Shaping a minibinder against a Nocardia DUF2493 domain-containing protein

The target sequence, possibly one domain of the protein: MRRLLVTGSRNWTDRQIIRDALAAAWRHLQPGPIVLVHGAARGADTIAADIWTGGGLPTEPHPAKWDQACGPTCTHRRQRDSRVYHTCAGGIRNQLMVDLGADLVLGFPIGAGWSGTKDCLARARAAGIRDVREHQSGPVGGSR

The starting minibinder, 76 residues long: MDYDDFDDEAPEYFLRGGASYRRRQRRSLLRLYRYLLRLLRASDDPEQRAQYRRALDFYGERLRELEDFDEFAARR

Co-folded model of the target and the binder:
């Protein structure tokens, strides 16, 4: 089974860019079958998963285990609205997806700064995944 | 590492109706599990069959980790 890894901004809204990237990835990865691998975040992950599922194709979600510390000395604990979570879980989830392997990686970042999307892309490149494709948001991305 | 982006993602997981959100992801994994079963049944290659069985074991564990919160609460 071929593995198509998607990572992208939670603020991504342009479905057409994602649809076109998925169609190109589908053609490139033939013959199938192809599973879409994603971090189960809103935005790009949800859009990609919806399109893939709508085509009758399987998805593999990886929600981070936010309630689990990375170890007994974890320094990444946060609290909001009486909910405790650990931000290290995002990176651990991204590394897990990369460790499972990908034949192609699609990135949908917004902005120039470091992000969970950039974290996942960096891990994929460090793992030696050669086919990593980044896509830019349209002119209405970000804080217009 | 810039943890600010993950700091924003984590609360959404809990605040976006966590049980409903987890149920959706579990359903996606269940569809993948059933898809792998079809691939296993159609394959005659022993190495490919072994790979599908290992994947089924892995995703079976992931399905249990995504147990529906409402079902979990109803058991108590």

The site has two main parts. The binder's acidic first helix lies among the target's Trp66, Tyr85 and several arginines, including Arg10, Arg42 and Arg80. Its second and third helices cover a more hydrophobic stretch, where target Met1, Pro33, Val35, Pro58 and Pro61 lie near the charged Glu60. All structures and outcomes here are computed predictions, with no experiment to confirm them.

With the starting design as the current lead, what does tyrosine in place of Asp8 do in the first helix?

Result: Predicted affinity decreases. The aspartate forms salt bridges with target Arg10 and Arg80, whereas tyrosine only rests against Arg10. A neutral ring is probably a poor exchange for a negative charge between arginines.

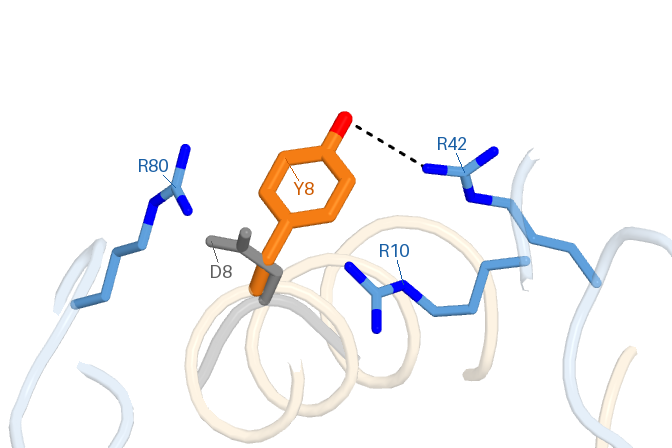
Tyrosine (orange) in place of Asp8 (gray), with target Arg10, Arg42 and Arg80 (blue). The close-ups each come from a single predicted structure, whose polar contacts are dashed; some don't hold up in repeat predictions, and the text doesn't count them.

What about arginine in place of Glu12, alanine in place of Phe14 and aspartate in place of Glu65?

Result: Predicted affinity decreases sharply. In the lead, the glutamates pair with target Arg42 and Lys65, respectively, and Phe14 lies against target Trp66 and Arg83. The mutant cannot be placed reliably, so charge repulsion and lost packing are only plausible explanations.

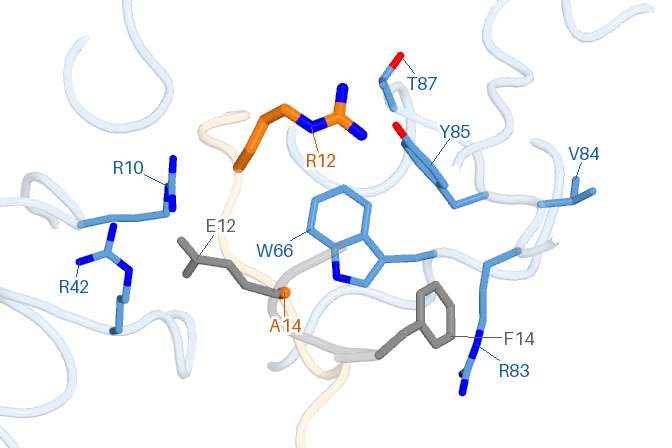
Arginine in place of Glu12 and alanine in place of Phe14, laid onto the earlier pose near target Arg42, Trp66 and Arg83.

Does glutamine in place of Arg16 matter?

Result: It is predicted to be harmless, with no gain. Neither side chain keeps a steady hold on the target from this first-helix position, and the lead stays.

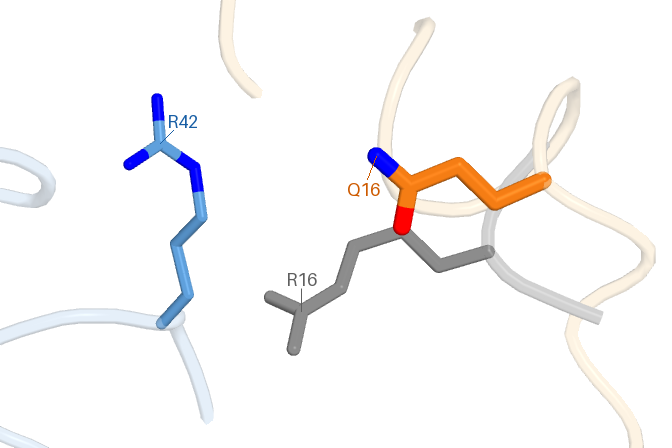
Glutamine in place of Arg16, with target Arg42.

In the third helix, how does phenylalanine in place of Tyr59 fare?

Result: Predicted affinity increases, and this mutant becomes the current lead. Removing the hydroxyl costs hydrogen bonds to target Arg3 and Glu60, but the ring stays against Glu60 and reaches target His62, while binder Phe58 gains target Leu96. The new packing may outweigh the lost bonds.

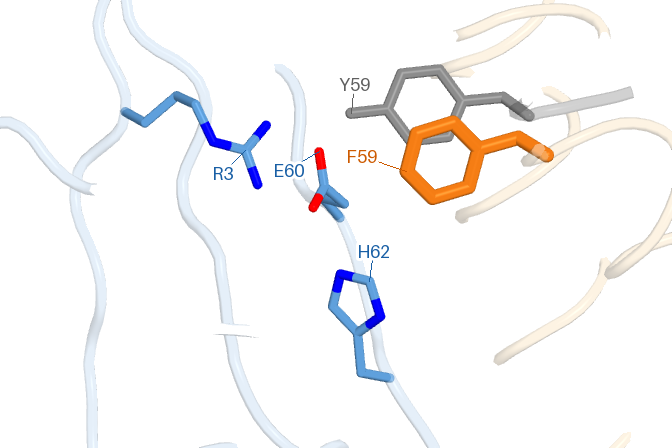
Phenylalanine in place of Tyr59, with target Arg3, Glu60 and His62.

What follows from glycine in place of Asp4, where the first helix begins?

Result: Predicted affinity holds steady, and the mutation is not kept. The aspartate has no lasting contact, while the glycine backbone hydrogen-bonds to target His76. Binder Tyr3 gains packing, but binder Asp5 loses target Arg10 and Ser115, so the changes may cancel.

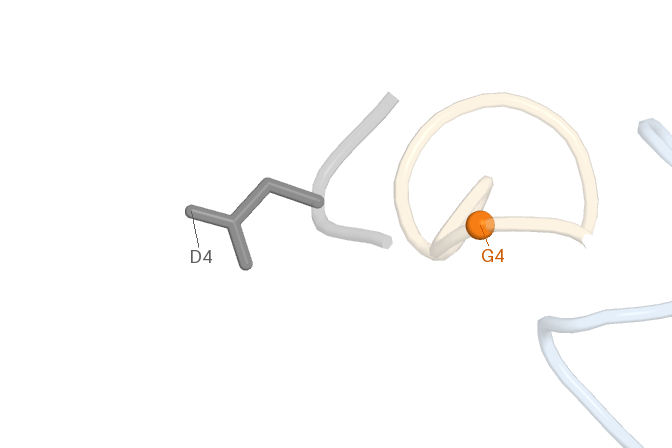
Glycine in place of Asp4, with the old binder laid onto the new pose.

And serine in place of Asp7, a turn along?

Result: This is predicted to be harmless, and the lead is unchanged. Serine still touches target Tyr85 but gives up the hydrogen bond to it and the contact with target Thr87, which both seem dispensable here.

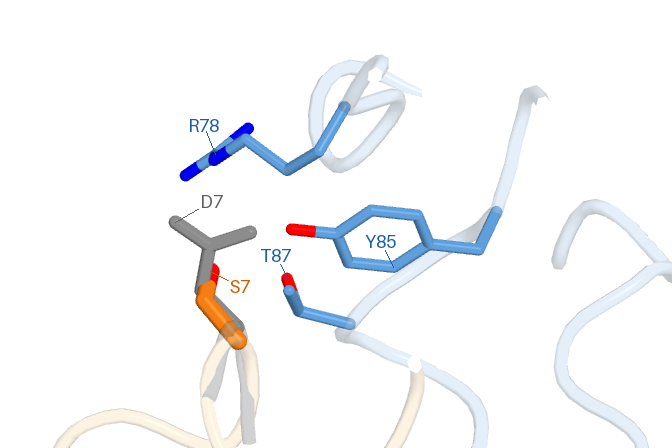
Serine in place of Asp7, with target Arg78, Tyr85 and Thr87.

What happens with tryptophan in place of Phe6, aspartate in place of Pro11 and tyrosine back in place of Phe59?

Result: The combination is predicted to be helpful and becomes the current lead. Like phenylalanine, tryptophan lies against target Trp66, Gly90, Gly91, Gly116 and Asp119, though it loses Thr87. Glycines leave backbone exposed, which may suit a broad ring. Binder Asp11 trades proline's contacts with target Arg80 and Tyr85 for a salt bridge to Arg80, and binder Tyr59 regains its hydrogen bonds. No single mutation can take the credit.

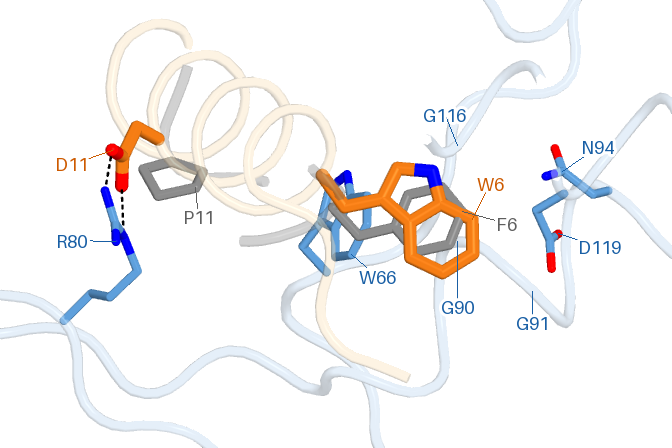
Tryptophan in place of Phe6 and aspartate in place of Pro11, with target Trp66, Arg80, Gly90, Gly91 and Gly116.

How about asparagine in place of Asp7, with tyrosine in place of Leu32 and tryptophan in place of Tyr35 in the second helix?

Result: Predicted affinity decreases greatly. In this lead, Asp7 forms salt bridges with target Arg78 and Arg80; asparagine offers only a hydrogen bond to Arg78. Tyrosine keeps leucine's contacts with target Met1 and Val35 but exchanges Pro58 for Glu60, while tryptophan retains its predecessor's partners. Lost charge or added bulk could be responsible.

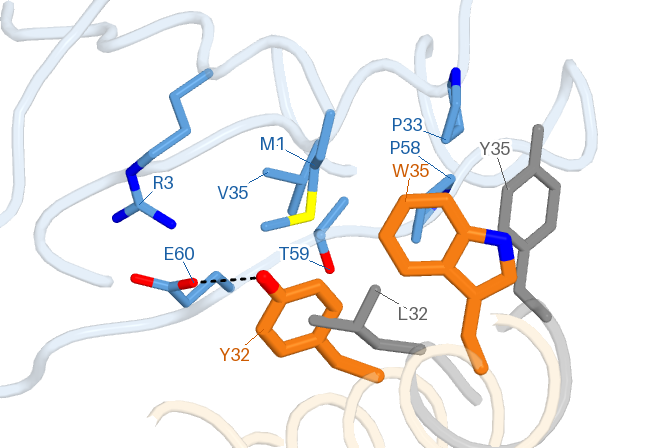
Tyrosine in place of Leu32 and tryptophan in place of Tyr35, with target Met1, Val35, Pro58 and Glu60.

What comes of glutamine in place of both Asp5 and Asp7, plus glutamate in place of Phe14?

Result: Together they are predicted to be very harmful. The aspartates' salt bridges to target Arg10, Arg78 and Arg80 vanish, and both glutamines merely graze target Trp114. The binder shifts, its Glu14 pairing with target Arg10 and its Trp6 leaving target Trp66. This suggests that the placement of charges helps position the helix.

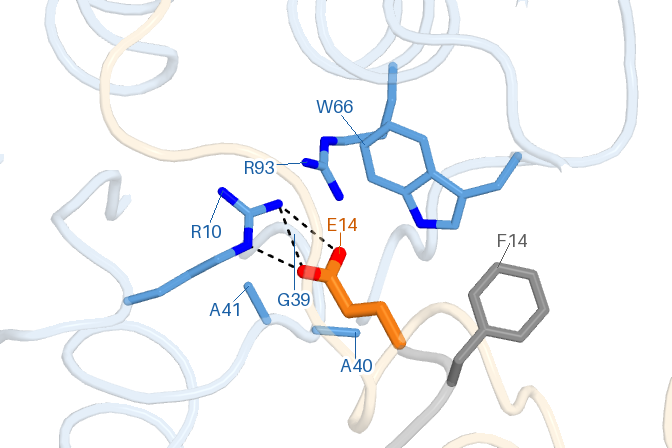
Glutamate in place of Phe14, with the old binder laid onto the new pose near target Arg10, Ala41 and Trp66.

Does aspartate in place of Ser28, in the second helix, make a difference?

Result: Predicted affinity is about the same, so the lead stands. Either small side chain sits against target Pro61, and the added charge finds no partner.

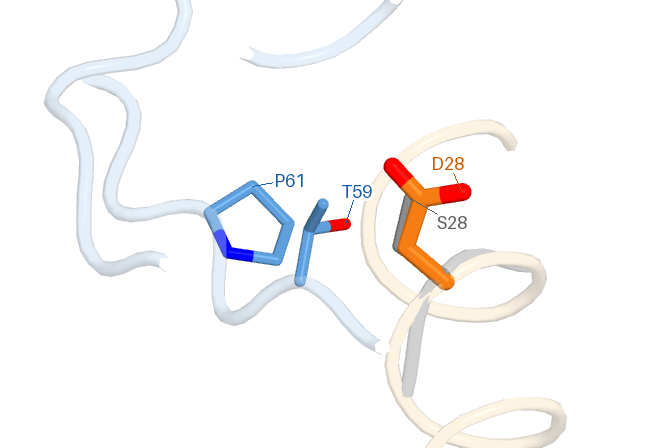
Aspartate in place of Ser28, with target Thr59 and Pro61.

How does a mutant fare with glutamine in place of Trp6, phenylalanine in place of Ala10 and alanine in place of Leu32?

Result: Predicted affinity decreases. Glutamine keeps target Trp66 and hydrogen-bonds to the backbone of target Thr87, but leaves the glycine surface. Alanine loses target Met1 and Val35 and only brushes Pro58 and Thr59. Phenylalanine adds target Arg80, Arg83 and Val84, but whether that softens the losses or crowds the site is unclear.

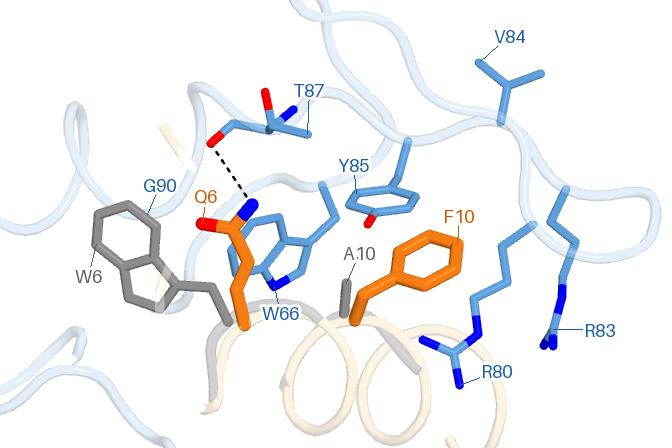
Glutamine in place of Trp6 and phenylalanine in place of Ala10, with target Trp66, Arg80, Tyr85 and Thr87.

What of aspartate in place of Glu9, leucine in place of Phe14 and glutamine in place of Leu39?

Result: The set is predicted to be harmless but is not adopted. The shorter acid keeps its salt bridge to target Arg10 and loses the one to Arg93. Leucine holds target Arg83 and Tyr85 without reaching Trp66 or Asp67, and glutamine loosens the contact with target Pro33. These losses apparently cost little.

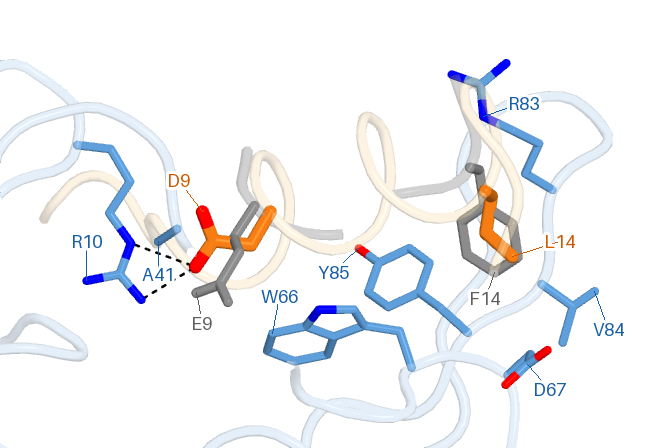
Aspartate in place of Glu9 and leucine in place of Phe14, with target Arg10, Trp66, Arg83 and Tyr85.

What does leucine in place of Phe14 do alone?

Result: Predicted affinity hardly moves, and the lead remains. Again target Trp66 and Asp67 are lost while Arg83 and Tyr85 stay covered, so a hydrophobic side chain seems sufficient without a ring.

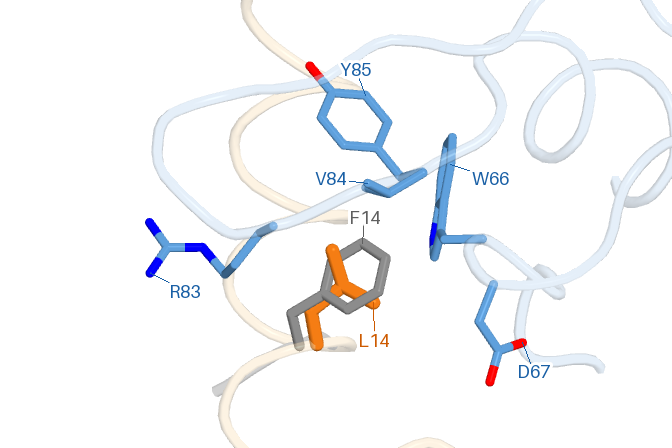
Leucine in place of Phe14, with target Trp66, Asp67, Arg83 and Tyr85.

And glutamine in place of Leu39 by itself?

Result: It is predicted to be neutral and is not carried forward. Leucine rests on target Pro33, which glutamine scarcely reaches, so this second-helix contact probably contributes little.

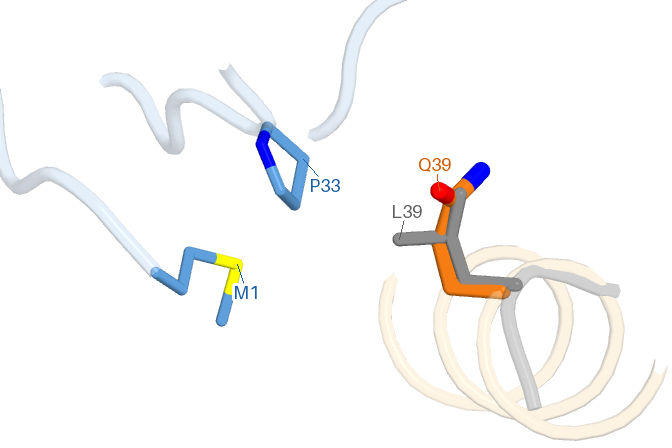
Glutamine in place of Leu39, with target Met1 and Pro33.

What happens with tyrosine in place of Leu32 as the only mutation?

Result: Predicted affinity decreases steeply. Leucine nestles among target Met1, Val35 and Pro58, whereas tyrosine lies along Thr59, Glu60 and Pro61, hydrogen-bonding to Glu60. Both mutants carrying this tyrosine do badly despite that bond, suggesting that the larger, more polar side chain fits poorly here.

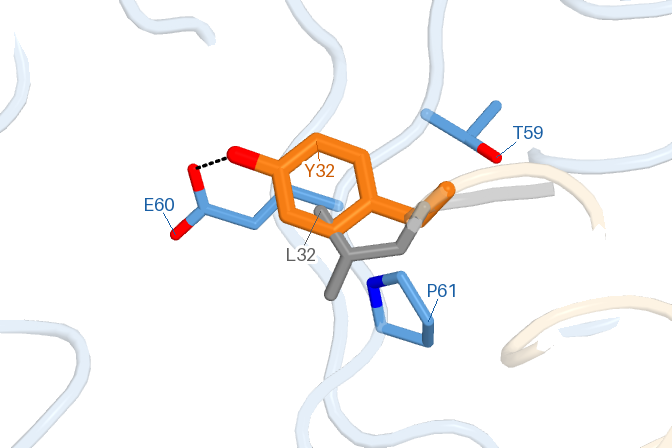
Tyrosine in place of Leu32, with the old binder laid onto the new pose near target Thr59, Glu60 and Pro61.

How do aspartate in place of Glu9, leucine in place of Phe14 and aspartate in place of Ser28 combine?

Result: Predicted affinity is essentially unchanged, and the lead stays. The new side chains keep target Arg10, Tyr85 and Pro61, respectively, with the same losses at positions 9 and 14 as before. Binder Asp7 and Asp11 lose their salt bridges to target Arg80, but Asp11 finds target Arg83, which may compensate.

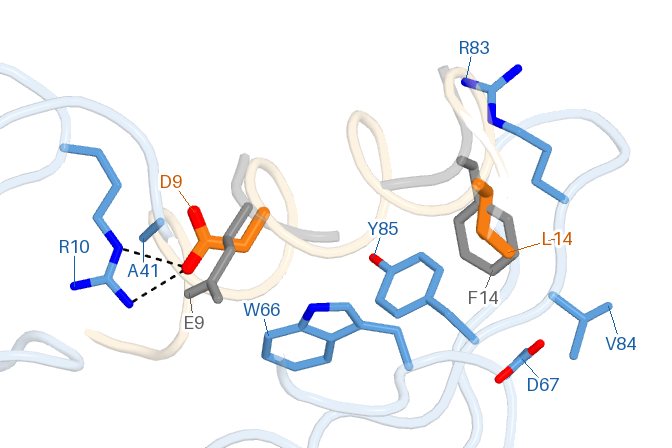
Aspartate in place of Glu9 and leucine in place of Phe14, beside target Arg10, Trp66, Arg83 and Tyr85.

The best design overall: MDYDDWDDEADEYFLRGGASYRRRQRRSLLRLYRYLLRLLRASDDPEQRAQYRRALDFYGERLRELEDFDEFAARR

It differs from the start by tryptophan in place of Phe6 and aspartate in place of Pro11. Its predicted affinity is far higher, and its interface is modelled with confidence.

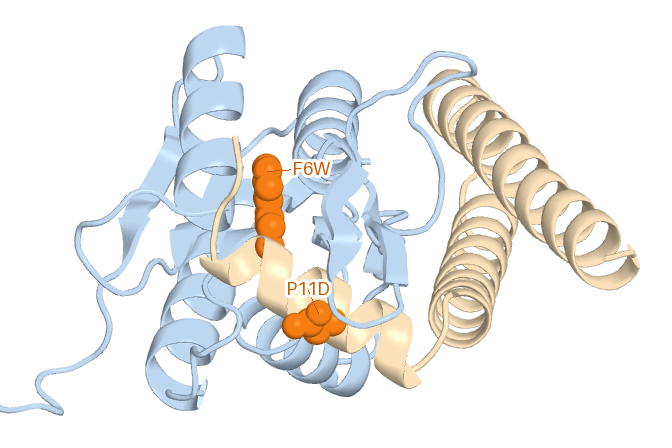
The final complex, with the target pale blue, the binder pale orange and the side chains that differ from the start as orange spheres.

What, then, does this target want? The predictions favor an acidic first helix, with binder positions 5, 7, 8, 9, 11 and 12 near the target's arginines. Asp8 has the most direct support, while position 7 tolerates serine in an earlier lead. They also favor a broad aromatic at position 6 against target Trp66 and the glycines, together with aspartate at 11, a hydrophobic residue at 14 and leucine at 32. Position 59 accepts either tyrosine or phenylalanine, and positions 4, 16, 28 and 39 tolerate the changes tried.

The predictions argue against tyrosine at 8 or 32 and, less certainly because those mutations come in groups, against removing or reversing first-helix charges or shrinking the side chains at 6 and 32.